The target was YloU, an alkaline shock family protein from Pseudonocardia. Its site combined an alanine-rich helical face with neighbouring strands bearing leucines and arginines.

Target sequence: MPDVPDRAADVAAAVLAHPDIARLDGGPFGTVASYRPGRRRLLGVRIGAGDEPVELAVVVRLGTPLPQLAEELGAVVRGVLGPVPVEVTFSDVVSAPGPAAARPGGDRPDP

Starting nanobody: QVQLQESGGGLVQAGGSLRLSCAAAGRTFGIILVGWFRQAPGKEREFVGTMERSNDRTYYADSVKGRFIISRDNAKNTVYLQMNSLKPEDTAVYYCAAIDLDDDDFGEYNYWGQGTQVTVSS

Folding the sequences together gives this model.
Amino acid sequence: MPDVPDRAADVAAAVLAHPDIARLDGGPFGTVASYRPGRRRLLGVRIGAGDEPVELAVVVRLGTPLPQLAEELGAVVRGVLGPVPVEVTFSDVVSAPGPAAARPGGDRPDP
Amino acid sequence: QVQLQESGGGLVQAGGSLRLSCAAAGRTFGIILVGWFRQAPGKEREFVGTMERSNDRTYYADSVKGRFIISRDNAKNTVYLQMNSLKPEDTAVYYCAAIDLDDDDFGEYNYWGQGTQVTVSS
Repeated sequence: MPDVPDRAADVAAAVLAHPDIARLDGGPFGTVASYRPGRRRLLGVRIGAGDEPVELAVVVRLGTPLPQLAEELGAVVRGVLGPVPVEVTFSDVVSAPGPAAARPGGDRPDP
Repeated sequence: QVQLQESGGGLVQAGGSLRLSCAAAGRTFGIILVGWFRQAPGKEREFVGTMERSNDRTYYADSVKGRFIISRDNAKNTVYLQMNSLKPEDTAVYYCAAIDLDDDDFGEYNYWGQGTQVTVSS
């Protein structure tokens, strides 16, 4: 029984469960966020009033074509919230094989 | 605040099964998602699967779908990874991790276990 509306946390969990999502983000102006009473601010999910779109802002891993990923995320949000419009902003794309950042000391053994 | 401990790793022959456990300890949970990850030598850590806290919805990497099953026991505050039909390429250190929104507003996995080794021999 969802007496306490933390739908933003539910959306965030469902979105972050997708392996191509690296993290949430506040969007280009820091405005994609949820302010939940008694809780820490949550970036990357904004559930608007009435029939306004739900906004997502995410950092993604390089891989899935972005239009396909946007459709998948829309379906994820609608699985949580029901039939609502969803707008997705991809704030950044991170590369899985960032050589120096992704390989801590891997190609440089001790002298 | 939150401490995660994996257990259940070991050596198993190809085709065999293992069940990993991730026990959570600490204060009140802001945890929304628990994930399993693995890292083979010389490779980047890769996603294995997740389970949402508020429901039993799970999501798996393509490489493990149909073979690995995530479950939980709320009374023990524990999440499990049942690994079936194991292959040598499943050899890795397995990590459990949690996203706790009370400690981070970016939704990153902000708590990690120390890892448990799984070795699958032919």

All structures and binding effects here were computed, and none was measured. Numbering runs sequentially along each chain and follows no antibody scheme.

At the outset, the binder's CDR1 and CDR2 covered the target helix around Ala13 and Ala17, while CDR3 reached across to the strands at Leu24 and Leu43. Each trial altered the reference, meaning the best design so far.

## Trial 1: Asp105Gly/Gly107Ser

Asp105Gly/Gly107Ser probably impaired binding. In CDR3, Asp105 had made a salt bridge with target Arg41 and a main-chain hydrogen bond with Leu43, while Gly107 grazed target Leu16. The variant could not be placed reliably. Glycine at 105 may have loosened the loop, but the serine could also have been responsible.

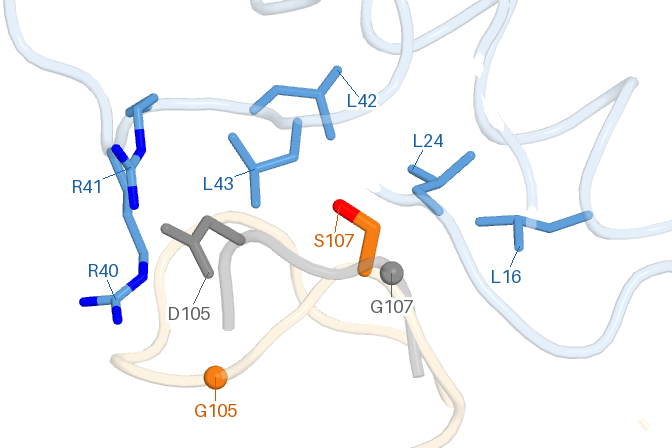
Asp105Gly/Gly107Ser laid onto the earlier pose near target Leu16, Arg41 and Leu43, with old side chains gray, new ones orange and target residues blue. Each close-up shows one of several predicted models, with close polar atoms joined by dashes; only those that persist from model to model count as bonds in the text.

## Trial 2: Phe106Trp/Gly107Tyr

With Phe106Trp/Gly107Tyr, the binder ended up with weaker predicted binding. Its Phe106 had hydrogen-bonded to target Leu24, backbone to backbone. The new arrangement was uncertain, though adjacent large rings may have crowded that pairing.

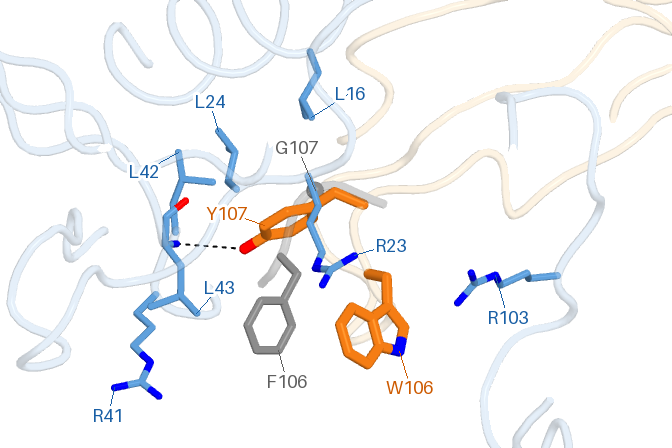
Phe106Trp/Gly107Tyr with target Leu16, Arg23, Leu24 and Leu43.

## Trial 3: Gly107Leu

The Gly107Leu complex was modelled as about as tight as the reference. The leucine settled against target Leu16, Leu24 and Leu42 and bonded to the Leu24 backbone. However, the binder shifted, losing contacts that included the Asp105 bond to target Leu43. Gains and losses seemingly cancelled, and the change was not kept.

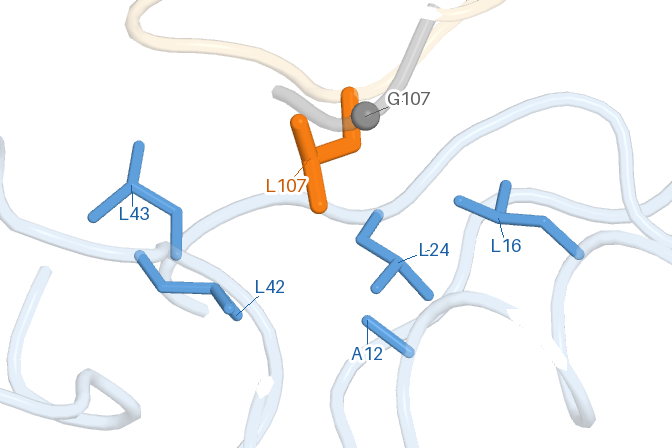
Gly107Leu with target Leu16, Leu24 and Leu42.

## Trial 4: Leu101Met

For Leu101Met, computed binding was impaired. Leu101 in CDR3 had rested on target Ala9 and Leu42, spanning helix and strand. A flexible, unbranched methionine may have filled that space less well, although there was no dependable structure to check.

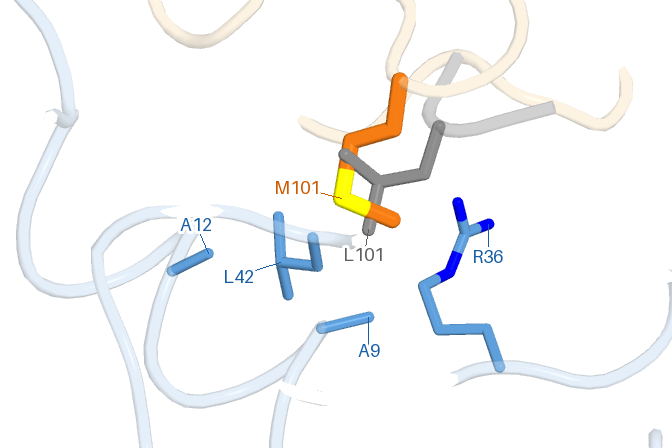
Leu101Met with target Ala9, Arg36 and Leu42.

## Trial 5: Leu33Tyr/Glu108Arg

According to the prediction, Leu33Tyr/Glu108Arg made the binder far worse at holding the target. Leu33 in CDR1 had lain against target Leu16 and Ala17, and Glu108 in CDR3 against target Arg23. The new geometry was unresolved. Bulk against the helix or repulsion between arginines could each have contributed.

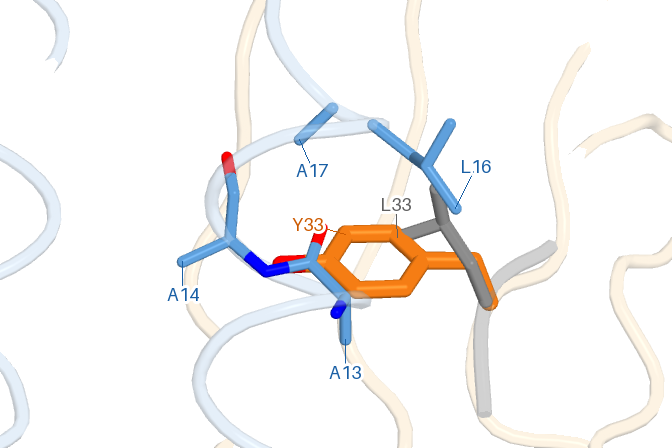
Leu33Tyr laid onto the earlier pose, with target Ala13, Leu16 and Ala17.

## Trial 6: Leu33Ile

Set against the reference, Leu33Ile showed inferior predicted binding. Isoleucine keeps leucine's volume but branches nearer the backbone, which perhaps put that bulk awkwardly against target Leu16 and Ala17. Its own contacts could not be assigned.

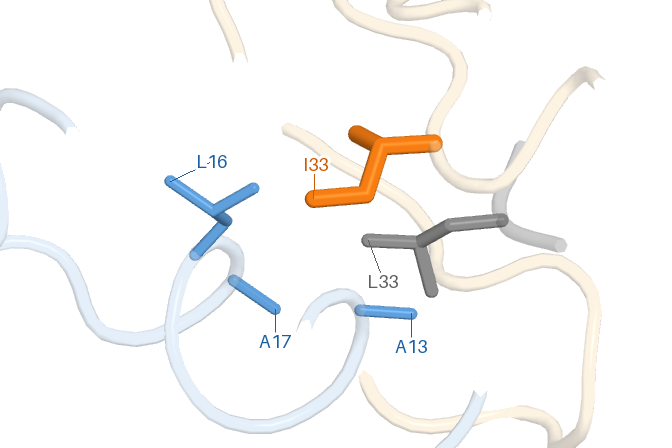
Leu33Ile with target Ala13, Leu16 and Ala17.

## Trial 7: Asp105Glu/Glu108Pro

Asp105Glu/Glu108Pro was predicted to impair binding severely. Binder Asp105 had engaged target Arg40, Arg41 and Leu43, and Glu108 had met target Arg23. No trustworthy arrangement emerged. Glutamate preserved the charge at 105 with a longer reach, whereas proline removed a charge and restricted the backbone.

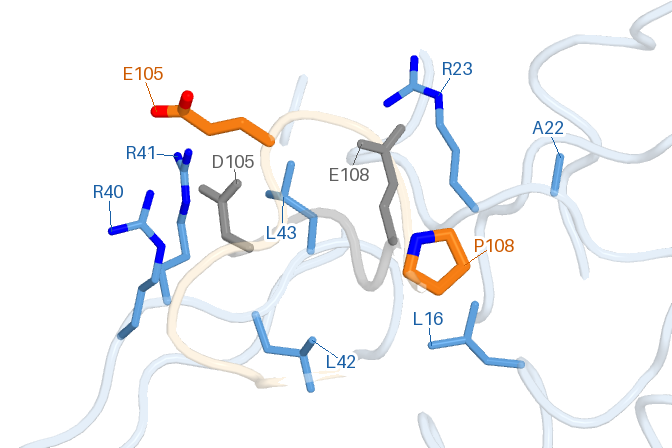
Asp105Glu/Glu108Pro laid onto the earlier pose, with target Arg23, Arg41 and Leu43.

## Trial 8: Glu108Pro

With Glu108Pro alone, the binder ended up binding far worse in the model, so proline was enough to account for the previous result. Placement was again uncertain. The ring may have distorted CDR3, besides removing an acidic partner for target Arg23.

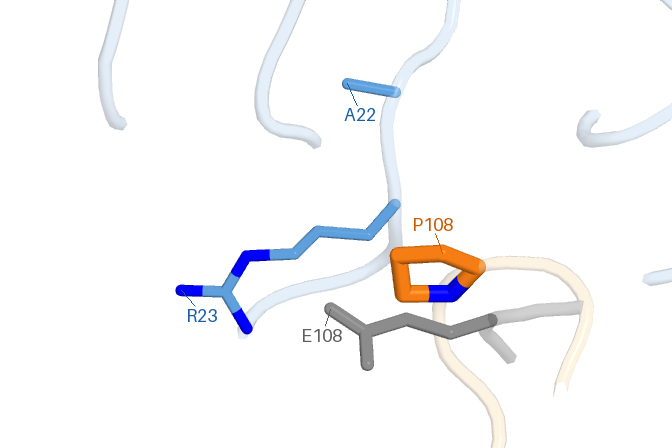
Glu108Pro laid onto the earlier pose, with target Ala22 and Arg23.

## Trial 9: Leu33Phe/Gly107Ala

The Leu33Phe/Gly107Ala complex was predicted to be much less tight than the reference. Both binder positions had bordered target Leu16, and neither could now be located with confidence. Since 107 had tolerated leucine, the ring at 33 was the likelier cause, though it was not tested alone.

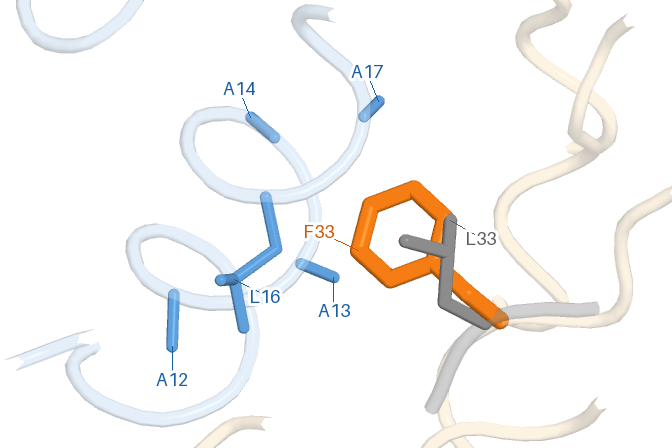
Leu33Phe laid onto the earlier pose, with target Ala13, Leu16 and Ala17.

## Trial 10: Asp102Asn

In predicted binding, the Asp102Asn variant was impaired. Asp102 in CDR3 had only brushed target Arg39 and Arg40, and the variant's position was unclear, so direct contacts explained little. Neutralising the acid may have weakened a longer-range attraction to those arginines.

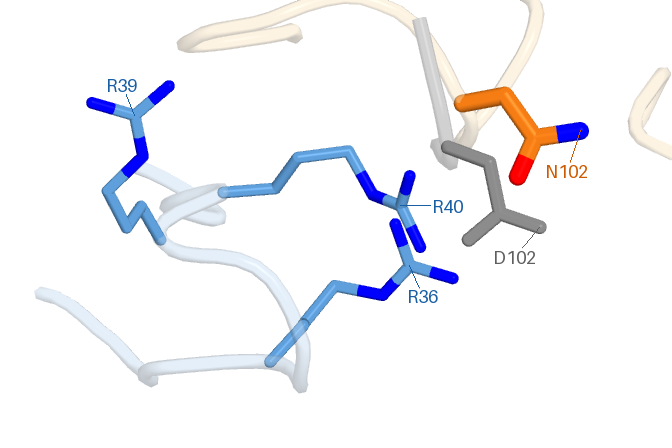
Asp102Asn with target Arg36, Arg39 and Arg40.

## Trial 11: Asp104Lys

By the prediction, Asp104Lys left the binder no better or worse at holding the target, and it was not retained. Asp104 had scarcely reached target Arg40, and the lysine found no lasting partner, which may explain why charge reversal was tolerated. The binder shifted, and its backbone bond to target Leu24 passed from Phe106 to Gly107.

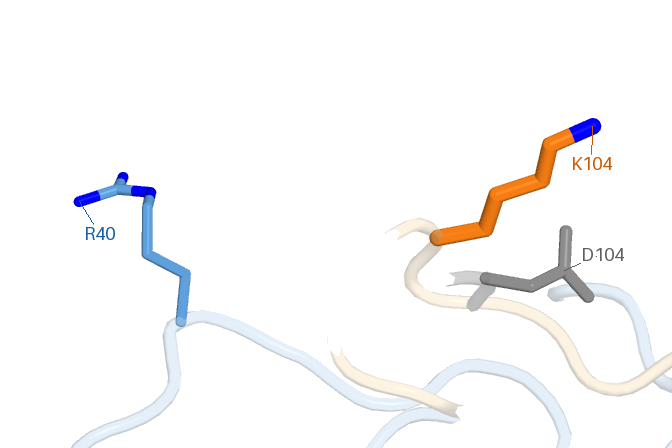
Asp104Lys with target Arg40.

## Trial 12: Glu52Trp

Compared with the reference, Glu52Trp had inferior computed binding. Glu52 in CDR2 had sat against target Ala13 and Ala14. That shallow helical surface presumably offered no pocket for an indole, but the variant's geometry remained undetermined.

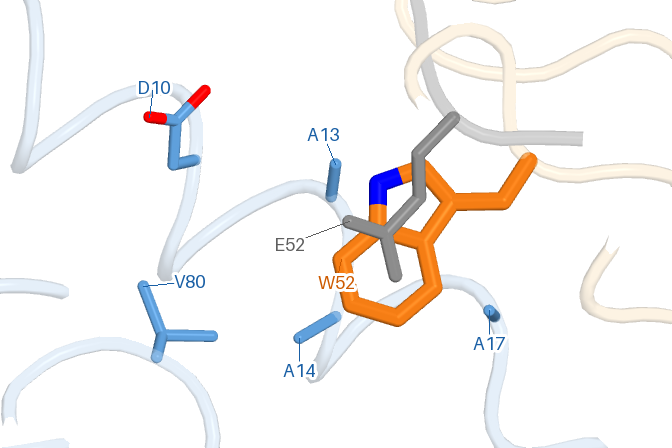
Glu52Trp with target Ala13, Ala14 and Ala17.

## Trial 13: Leu101Ile/Asp104Glu

Leu101Ile/Asp104Glu probably weakened binding, going by the model. Binder Leu101 had touched target Ala9 and Leu42, while Asp104 lay at the fringe near target Arg40. Both changes were conservative, and without a credible structure the contacts did not explain the loss.

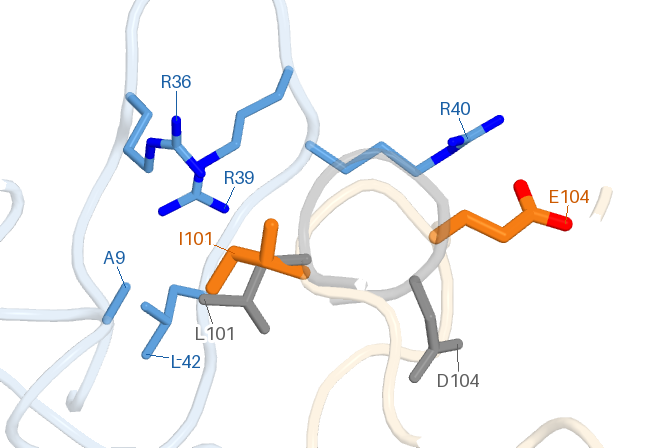
Leu101Ile/Asp104Glu with target Ala9, Arg40 and Leu42.

## Trial 14: Arg57His

As for Arg57His, the binder was predicted to bind about as well as before. Arg57 in CDR2 had skimmed target Ala14 and Gly79, and histidine made no persistent contact, suggesting little was at stake. The starting design remained the reference.

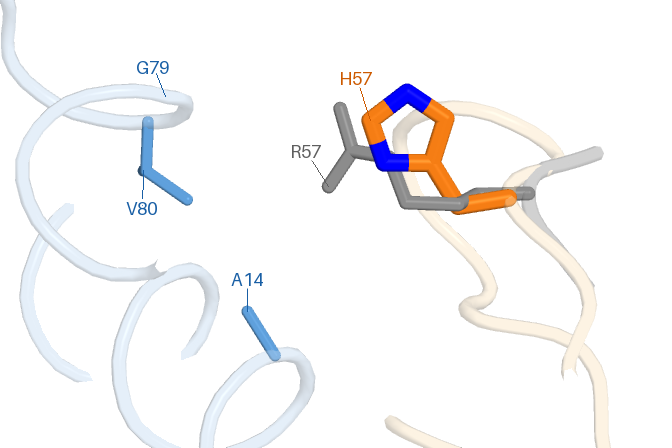
Arg57His with target Ala14, Gly79 and Val80.

## Trial 15: Tyr59Trp

The Tyr59Trp complex was modelled as tighter than the reference. Like tyrosine, this CDR2 tryptophan covered target Ala17, His18 and Pro19, where the helix runs into a loop. Its broader ring plausibly buried more of that surface, although binder Asp105 stopped packing against target Arg40. This variant became the reference.

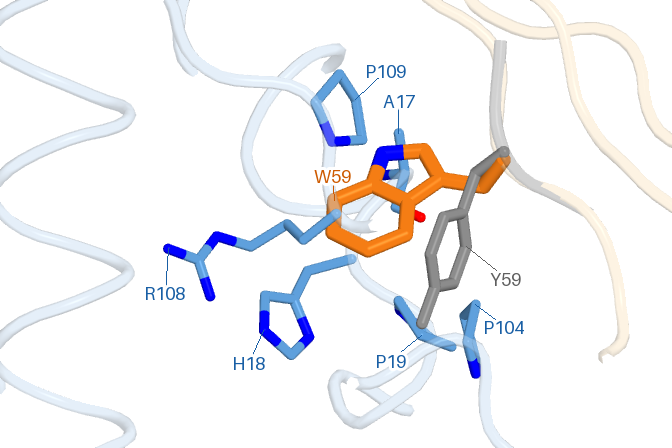
Tyr59Trp, with the old binder laid onto the new pose, near target Ala17, His18 and Pro19.

## Trial 16: Leu33Val

For Leu33Val, predicted binding was greatly improved. Valine kept the contacts with target Leu16 and Ala17 and added Ala13. Binder Thr50 now met target Ala17 and hydrogen-bonded to its backbone, while Ser54 lost its bond to target Asp10 and Asp105 its packing against target Arg41.

Isoleucine, also beta-branched, had fared poorly in the starting design, so smaller size seemed the key, perhaps letting the binder seat closer to the helix. Val33 joined Trp59 in the reference.

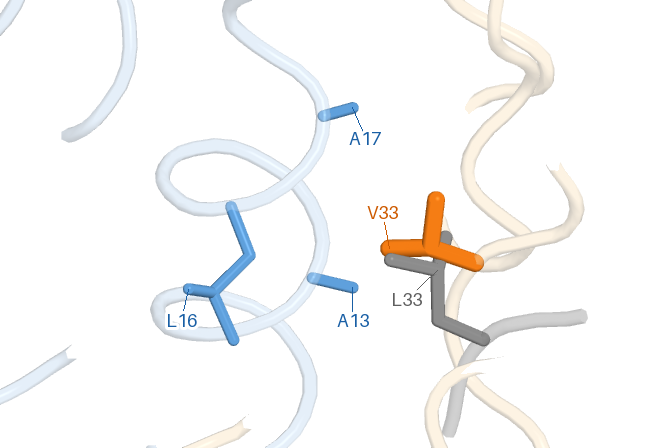
Leu33Val with target Ala13, Leu16 and Ala17.

## Trial 17: Asp103Asn/Asp105Thr

According to the prediction, Asp103Asn/Asp105Thr made no real difference to the binder's hold, and the pair was not kept. Asp103 had been marginal, but Asp105 had formed salt bridges with target Arg40 and Arg41 and a backbone bond with Leu43. Neither replacement engaged the target steadily, and binder Glu108 left target Arg23. The contacts did not explain this tolerance, and those interactions perhaps mattered less than they appeared to.

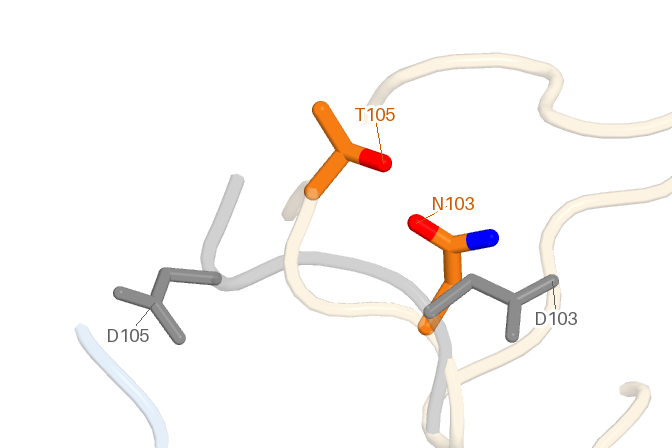
Asp103Asn/Asp105Thr, with the old binder laid onto the new pose and no target residue near enough to draw.

## Trial 18: Ile32Phe/Ile99Leu

Set against the reference, Ile32Phe/Ile99Leu gave inferior modelled binding and was dropped. In CDR1, position 32 exchanged target Ala12 for Ala9 while keeping Ala13, and in CDR3, position 99 stayed on target Leu16. Despite gains elsewhere, binder Val33, Leu101 and Asp105 lost interactions with target Leu16, Leu42 and Arg41, respectively. Either change may have disturbed the close fit.

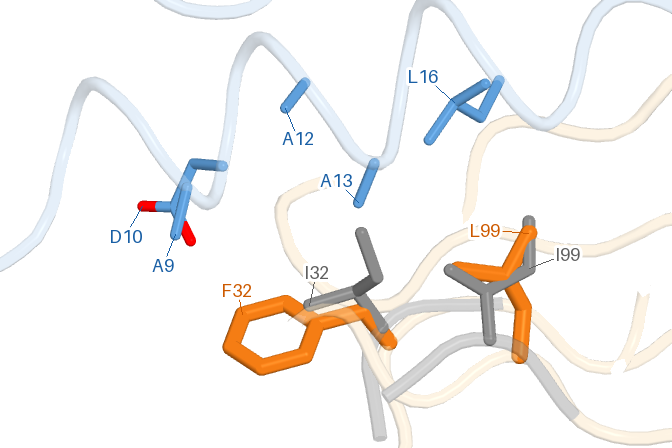
Ile32Phe/Ile99Leu with target Ala9, Ala12, Ala13 and Leu16.

## Trial 19: Leu101Ile/Phe106Ser

Leu101Ile/Phe106Ser was predicted to improve binding, and both changes were kept. Ile101 retained target Ala9 and Leu42 and added packing and a hydrogen bond from its backbone to target Arg36. Ser106 gave up the ring's contacts with target Arg23 and Leu43 but preserved the backbone bond to Leu24.

Salt bridges formed from binder Arg53 to target Asp10 and from binder Asp102 to target Arg36, while Asp105 lost its bridge to target Arg40. The smaller serine may have let CDR3 resettle. Ile101 had fared poorly alongside Asp104Glu, however, and neither change was tested alone.

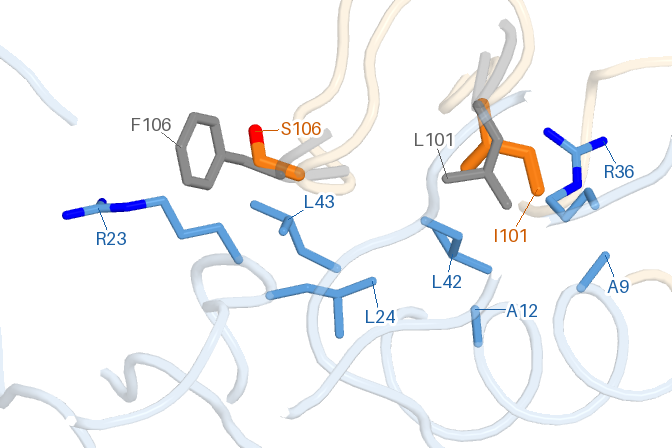
Leu101Ile/Phe106Ser with target Ala9, Leu24, Arg36 and Leu42.

## What the predictions favored

The best design carried Leu33Val/Tyr59Trp/Leu101Ile/Phe106Ser and was predicted to bind far better than the start, with a confidently modelled interface.

Final sequence: QVQLQESGGGLVQAGGSLRLSCAAAGRTFGIIVVGWFRQAPGKEREFVGTMERSNDRTWYADSVKGRFIISRDNAKNTVYLQMNSLKPEDTAVYYCAAIDIDDDDSGEYNYWGQGTQVTVSS

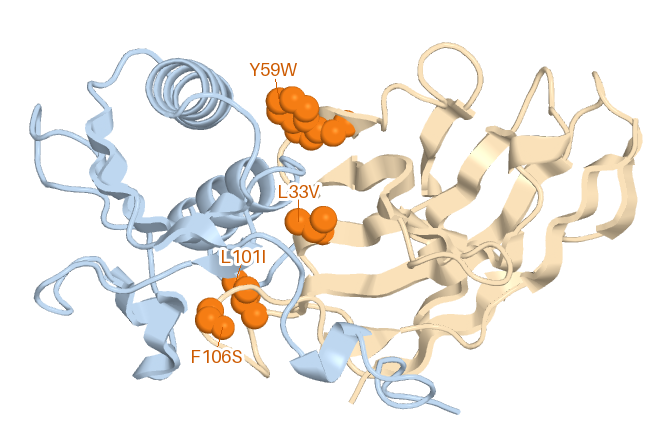
The whole final complex, with the target pale blue, the binder pale orange and side chains differing from the start as orange spheres.

Against the target's alanine-rich helix, the predictions favored compact aliphatic side chains, above all valine at binder position 33, flanked by isoleucines at 32 and 99. A broad aromatic suited position 59, over target His18 and Pro19. Toward the strands, they favored binder Ile101 together with Ser106, backbone pairing with target Leu24, and an acid at 102 facing target Arg36 and Arg40. Binder positions 57, 103, 104, 105 and 107 each tolerated a replacement without gain.

The changes to avoid in the binder were residues larger than valine at 33, tryptophan at 52, methionine at 101, loss of the charge at 102, paired bulky aromatics at 106 and 107, and proline at 108.